The antibody covers an acidic, aromatic surface on the kringle domain of mouse prothrombin. Loops rich in aspartate make up most of this patch, beside strands that contribute tryptophan, phenylalanine and tyrosine.

Target sequence: CLTERGRLYQGNLAVTTLGSPCLPWNSLPAKTLSKYQDFDPEVKLVENFCRNPDWDEEGAWCYVAGQPGDFEYCNLNY

Starting heavy-chain and light-chain variable domains: VH: QVQLQESGPGLVKPSETLSLTCTVSGFYVQFGAWHWVRQAPGKGLEWLGVIKYEGSVYYNTPFTSRLTISVDTSKNQFSLKLSSVTAADTAVYYCARLGPHGKSHWGQGTLVTVSS VL: EIVLTQSPDFQSVTPKEKVTITCRASQSVDNDLHWYQQKPDQSPKLLIKHAYILQSGIPSRFSGSGSGTDFTLTINSLEAEDAATYYCQQDGITYTTFGQGTKLEIK

Numbering runs sequentially along each chain and follows no antibody convention. All structures and binding changes here are computed predictions, unconfirmed by measurement. Each round mutates the parent sequence, the best design so far.

## Round 1: heavy-chain 52

Under heavy-chain K52L, interaction with the target is predicted to be disfavoured. This CDR-H2 lysine forms a salt bridge with target D38, which leucine cannot do. Losing that charge pair is a plausible cause, although the mutant cannot be placed reliably on the target. The parent sequence stays.

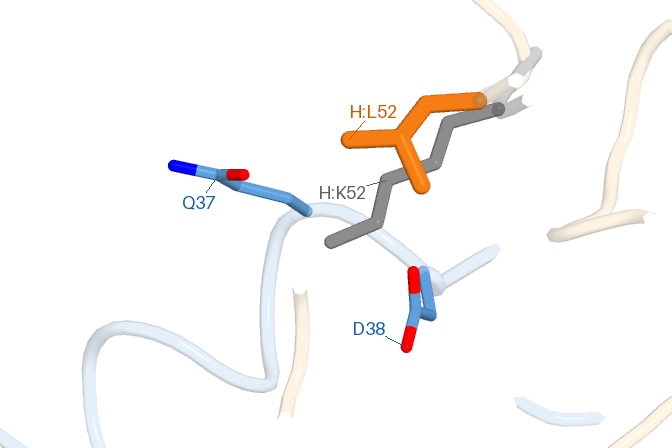
Heavy-chain K52L near target Q37 and D38, with the old binder overlaid on the new pose, the old side chain gray, the new orange and target residues blue. Throughout, dashed lines are the polar contacts of just the one model drawn; some don't hold up in repeat predictions, and the text doesn't count them.

## Round 2: heavy-chain 102 and 105

Following heavy-chain G102N+H105Y, predicted affinity is roughly maintained. In CDR-H3, N102 adds hydrogen bonds to target D54, while Y105 gives up the histidine's bond to target E57. The binder shifts and heavy-chain K52 loses its salt bridge, so gains and losses may cancel. Neither mutation is kept.

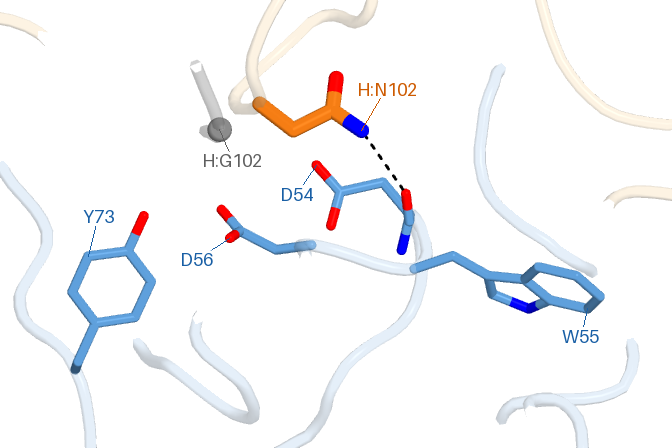
Heavy-chain G102N near target D54, W55 and D56.

## Round 3: heavy-chain 27 and 101

Heavy-chain F27Y+H101R seems to help modelled binding. In CDR-H1, Y27 still rests against target W55 and adds a hydrogen bond to its backbone. In CDR-H3, R101 replaces a hydrogen bond to target D54 with salt bridges to D54 and D56, while staying against target W61 and F71.

Arginine's long, positive side chain suits a site where acids adjoin aromatic rings, but either mutation could supply the gain. Both enter the parent sequence.

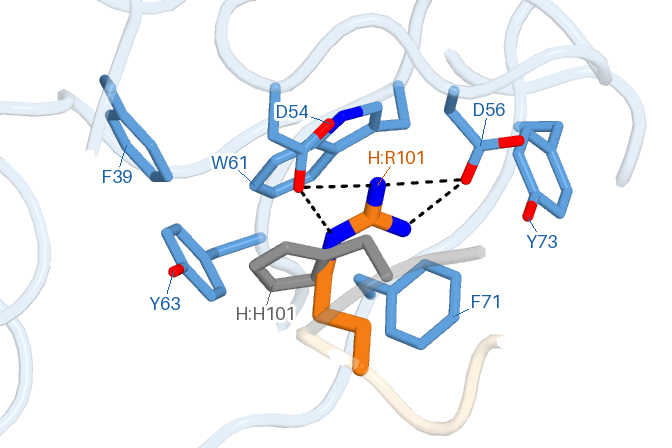
Heavy-chain H101R among target D54, D56, W61 and F71.

## Round 4: heavy-chain 27, light-chain 52

Next to the parent sequence, heavy-chain Y27F + light-chain Y52R is predicted to bind about equally well. F27 keeps contact with target W55 but loses the backbone bond. In CDR-L2, R52 loses tyrosine's hydrogen bond to target D70 and only grazes Q67. A new salt bridge between light-chain K49 and target E58 may compensate. The pair is set aside.

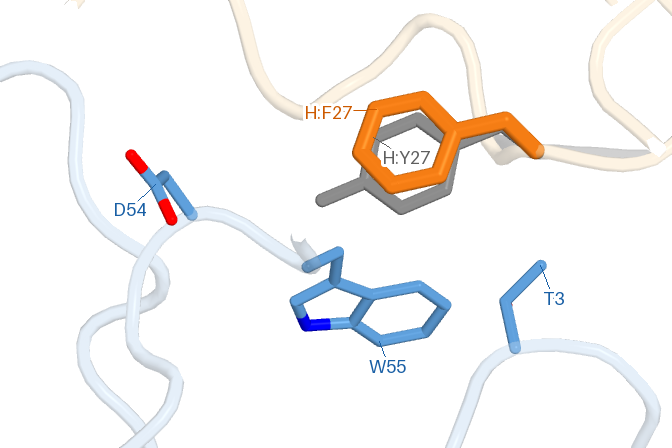
Heavy-chain Y27F near target T3 and W55, with the old binder overlaid on the new pose.

## Round 5: light-chain 30

Judged against the parent sequence, light-chain D30Y confers improved predicted binding. This CDR-L1 position trades a salt bridge with target K31 for packing against it, and still touches target P68. A ring probably covers proline and the lysine's hydrocarbon stem better than aspartate does. Meanwhile, light-chain D32 switches its salt bridge from target K35 to K31. Y30 is carried forward.

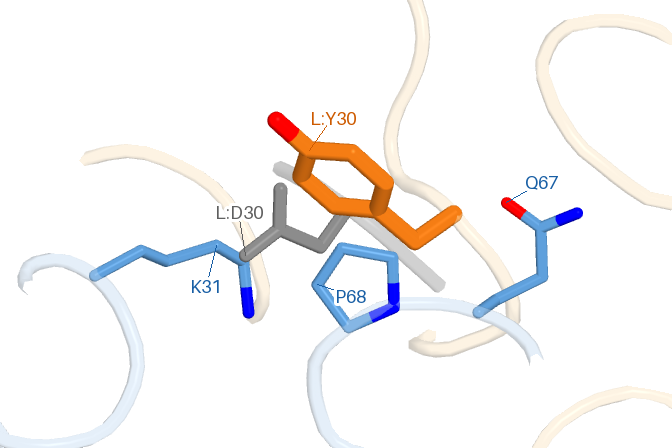
Light-chain D30Y beside target K31 and P68.

## Round 6: heavy-chain 31 and 33

Under heavy-chain F31Y+A33Y, the computed interaction is favoured. In CDR-H1, Y31 preserves contact with target D40 and P41. Where alanine hardly reaches target D38, Y33 lies against Y36 and D38 and hydrogen-bonds to the Y36 backbone.

Nearby, heavy-chain Y27 gains bonds to the backbones of target D38 and D40, and heavy-chain R97 replaces K52 as the salt-bridge partner of target D38. Better filling of this region may explain the gain, though neither mutation is tested alone. Both are kept.

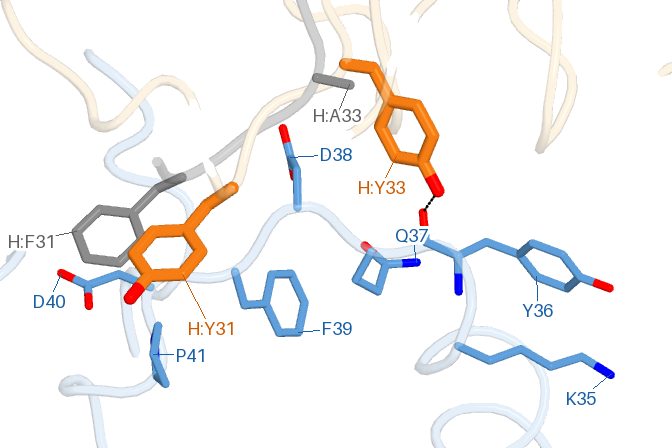
Heavy-chain F31Y+A33Y along target Y36, D38, D40 and P41.

## Round 7: heavy-chain 28, light-chain 30

Following heavy-chain Y28V + light-chain Y30F, predicted affinity decreases sharply. The binder sits differently, with V28 touching target L2 where tyrosine meets W55. F30 retains contact with target P68, which makes the lost heavy-chain ring the likelier, though unproven, cause. The parent sequence stands.

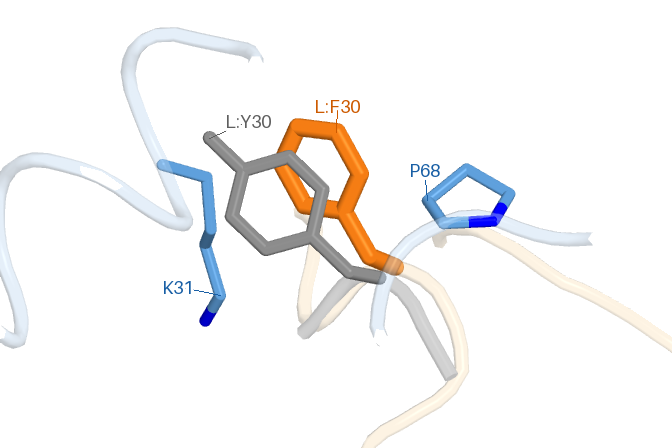
Light-chain Y30F near target K31 and P68, with the old binder overlaid on the new pose.

## Round 8: heavy-chain 27

Heavy-chain Y27F seems to hurt modelled binding greatly. Removing the hydroxyl removes the bonds to the backbones of target D38 and D40, and in a different pose the ring meets target R5 and E57. The same mutation is tolerated within round 4's pair, before those bonds exist, suggesting that a hydroxyl's value depends on its surroundings. Y27 stays.

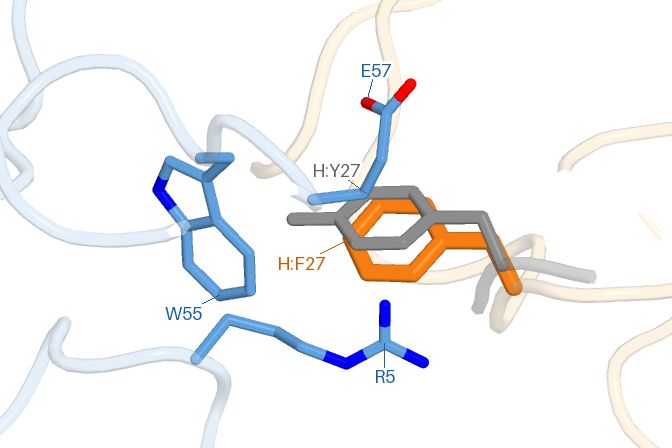
Heavy-chain Y27F near target R5, W55 and E57, with the old binder overlaid on the new pose.

## Round 9: heavy-chain 28 and 101

Next to the parent sequence, heavy-chain Y28V+R101A is predicted to bind far worse. The pair removes both a ring lying on target W55 and the charge that pairs with target D54 and D56. No dependable pose emerges, and the two effects cannot be separated. Both mutations are dropped.

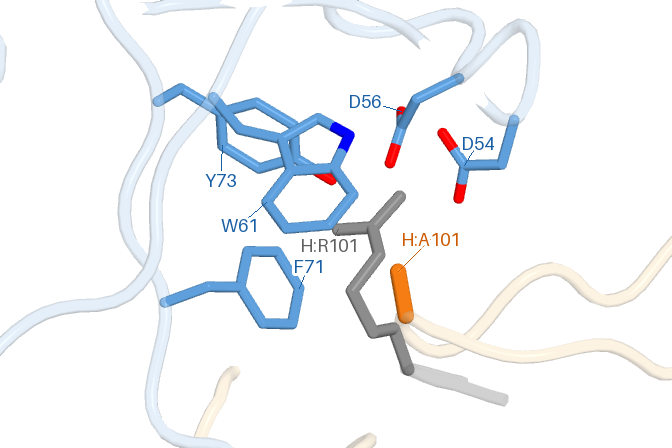
Heavy-chain R101A near target D54, D56, W61 and F71.

## Round 10: heavy-chain 26 and 33

Heavy-chain G26W+Y33G confers diminished predicted binding. W26, like glycine, only brushes target W55, while G33 loses the tyrosine's hold on target Y36. The binder shifts and heavy-chain Y27 loses its backbone bonds, so Y33 may also help position CDR-H1. The parent sequence is unchanged.

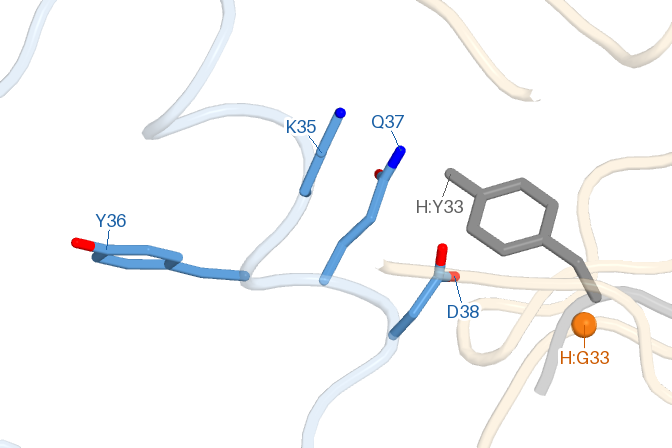
Heavy-chain Y33G beside target Y36 and D38.

## Round 11: heavy-chain 27 and 52

Under heavy-chain Y27W+K52N, the computed interaction is essentially unaffected. W27 loses the backbone bonds but spans target D40, D54 and W55, so its larger ring may compensate where phenylalanine cannot. N52 makes no lasting contact, but K52 has already lost its salt bridge and probably matters less than in round 1. Neither is adopted.

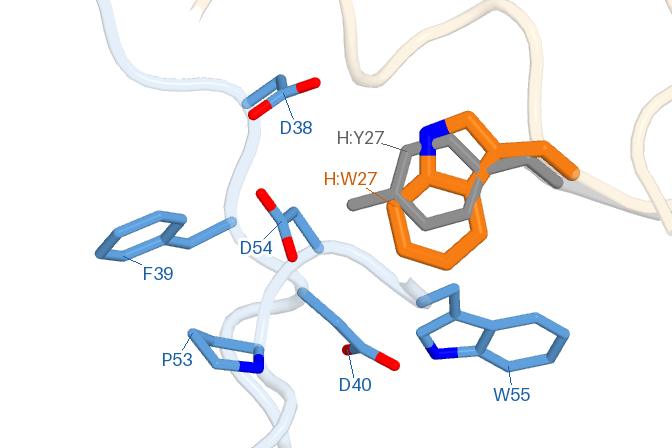
Heavy-chain Y27W among target D38, D40, D54 and W55.

## Round 12: heavy-chain 26, light-chain 31

Following heavy-chain G26W + light-chain N31S, predicted affinity decreases. W26 again scarcely reaches target W55. In CDR-L1, the shorter serine loses asparagine's hydrogen bond to target D70 and its close contact with Q67. That could explain the decline, although a cost from W26 remains possible. Both are discarded.

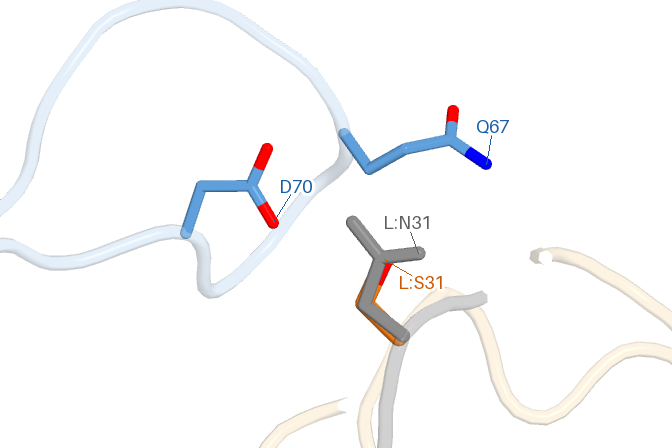
Light-chain N31S beside target Q67 and D70.

## Round 13: heavy-chain 32

Heavy-chain G32K seems to hurt modelled binding slightly. Unlike glycine, lysine hydrogen-bonds to the backbones of target D38 and D54. However, heavy-chain Y27 moves its own bonds from target D38 and D40 to D54 and W55, suggesting competition for one site. G32 is retained.

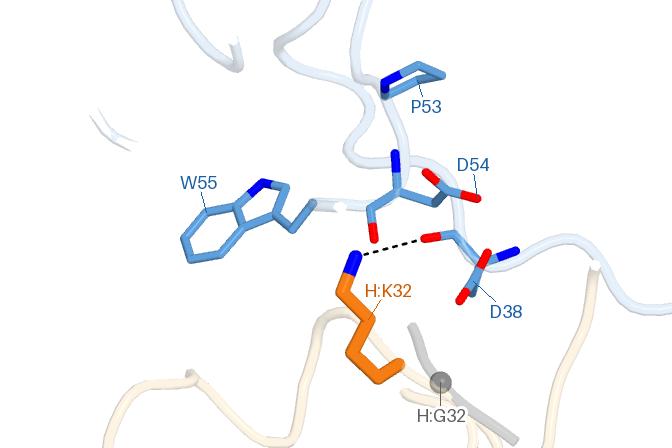
Heavy-chain G32K near target D38, D54 and W55.

## Round 14: heavy-chain 101, light-chain 30

Next to the parent sequence, heavy-chain R101T + light-chain Y30E is expected to bind far worse. Threonine hydrogen-bonds to target D54 but loses both salt bridges and the contact with target F71. E30 leaves target P68 for K31, and the binder shifts. Less positive charge and more negative charge probably suit this acidic surface poorly. Neither mutation is kept.

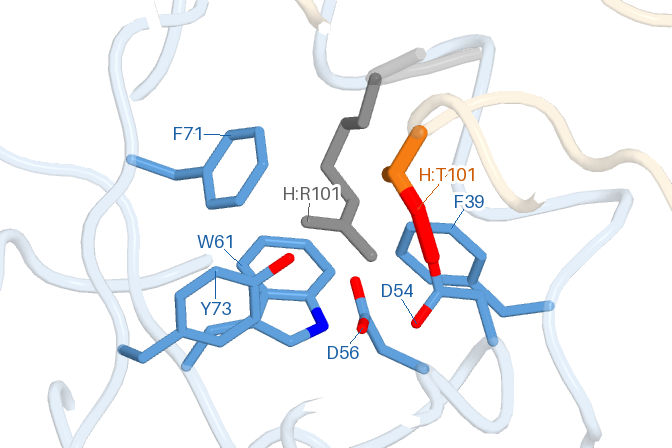
Heavy-chain R101T among target D54, D56, W61 and F71.

## Round 15: heavy-chain 103, light-chain 30

Heavy-chain K103N + light-chain Y30M confers weaker predicted binding. In CDR-H3, lysine's salt bridges with target D38 and D54 give way to hydrogen bonds with D56 and E57. In the altered pose, M30 touches target K31, T32 and K35 as well as P68. This wider contact may not repay the lost charge pairing. The parent sequence stays.

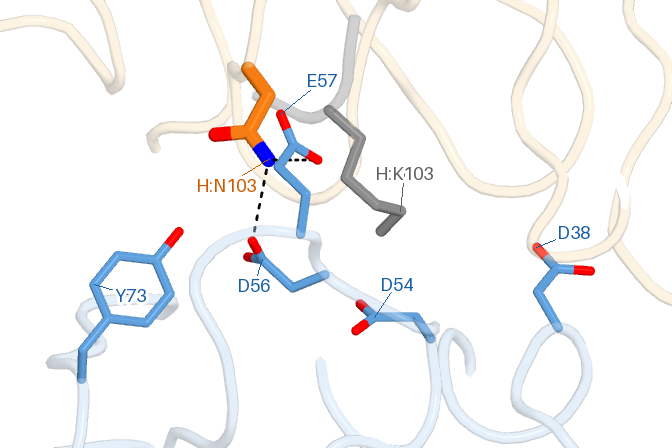
Heavy-chain K103N near target D38, D54, D56 and E57.

## Round 16: heavy-chain 97

Under heavy-chain R97N, interaction is predicted to be disfavoured. This CDR-H3 arginine links the charge of target D38 with the backbone of target D54. Asparagine, shorter and neutral, holds neither, and heavy-chain Y27 and Y33 also lose contacts, suggesting that R97 supports its neighbours. It is retained.

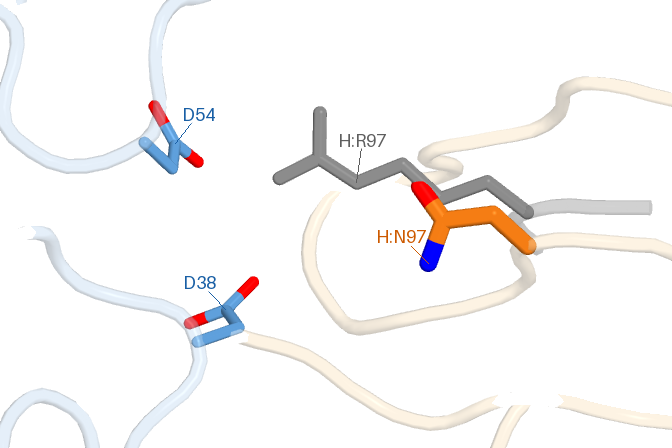
Heavy-chain R97N near target D38 and D54.

## What the target wants

The best design carries heavy-chain F27Y+F31Y+A33Y+H101R and light-chain D30Y. It is predicted to bind far better than the start, with moderate confidence in the modelled interface.

Final sequence: VH: QVQLQESGPGLVKPSETLSLTCTVSGYYVQYGYWHWVRQAPGKGLEWLGVIKYEGSVYYNTPFTSRLTISVDTSKNQFSLKLSSVTAADTAVYYCARLGPRGKSHWGQGTLVTVSS VL: EIVLTQSPDFQSVTPKEKVTITCRASQSVYNDLHWYQQKPDQSPKLLIKHAYILQSGIPSRFSGSGSGTDFTLTINSLEAEDAATYYCQQDGITYTTFGQGTKLEIK

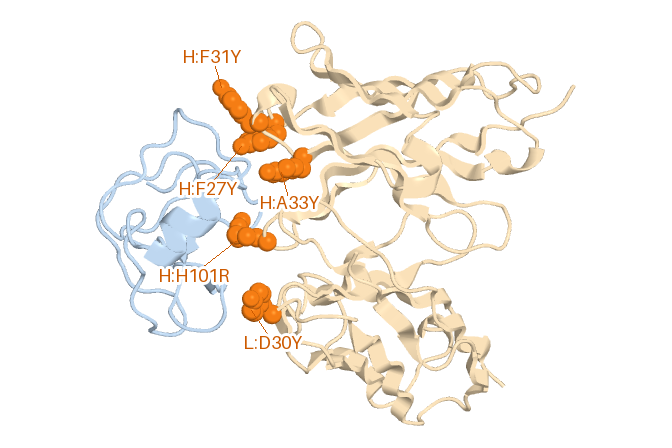
The whole final complex, with the target pale blue, the binder pale orange and side chains that differ from the start as orange spheres.

The predictions favour long, positive side chains at heavy-chain 97, 101 and 103, facing target D38, D54 and D56. Only R97 is tested alone, so the evidence for the other two comes from paired mutations.

Around this charged centre, they favour aromatic rings at heavy-chain 27, 28, 31 and 33, covering target W55 and the loop from Y36 to P41. Heavy-chain 27 suits tyrosine, whose hydroxyl reaches the target backbone, though tryptophan appears tolerated. On the light chain, they favour Y30 against target P68 and a hydrogen-bonding N31 beside target D70.

They argue against neutralising the CDR-H3 charges, shrinking the CDR-H1 rings, adding bulk at heavy-chain 26 or 32, and removing the heavy-chain Y27 hydroxyl once it engages target D38 and D40.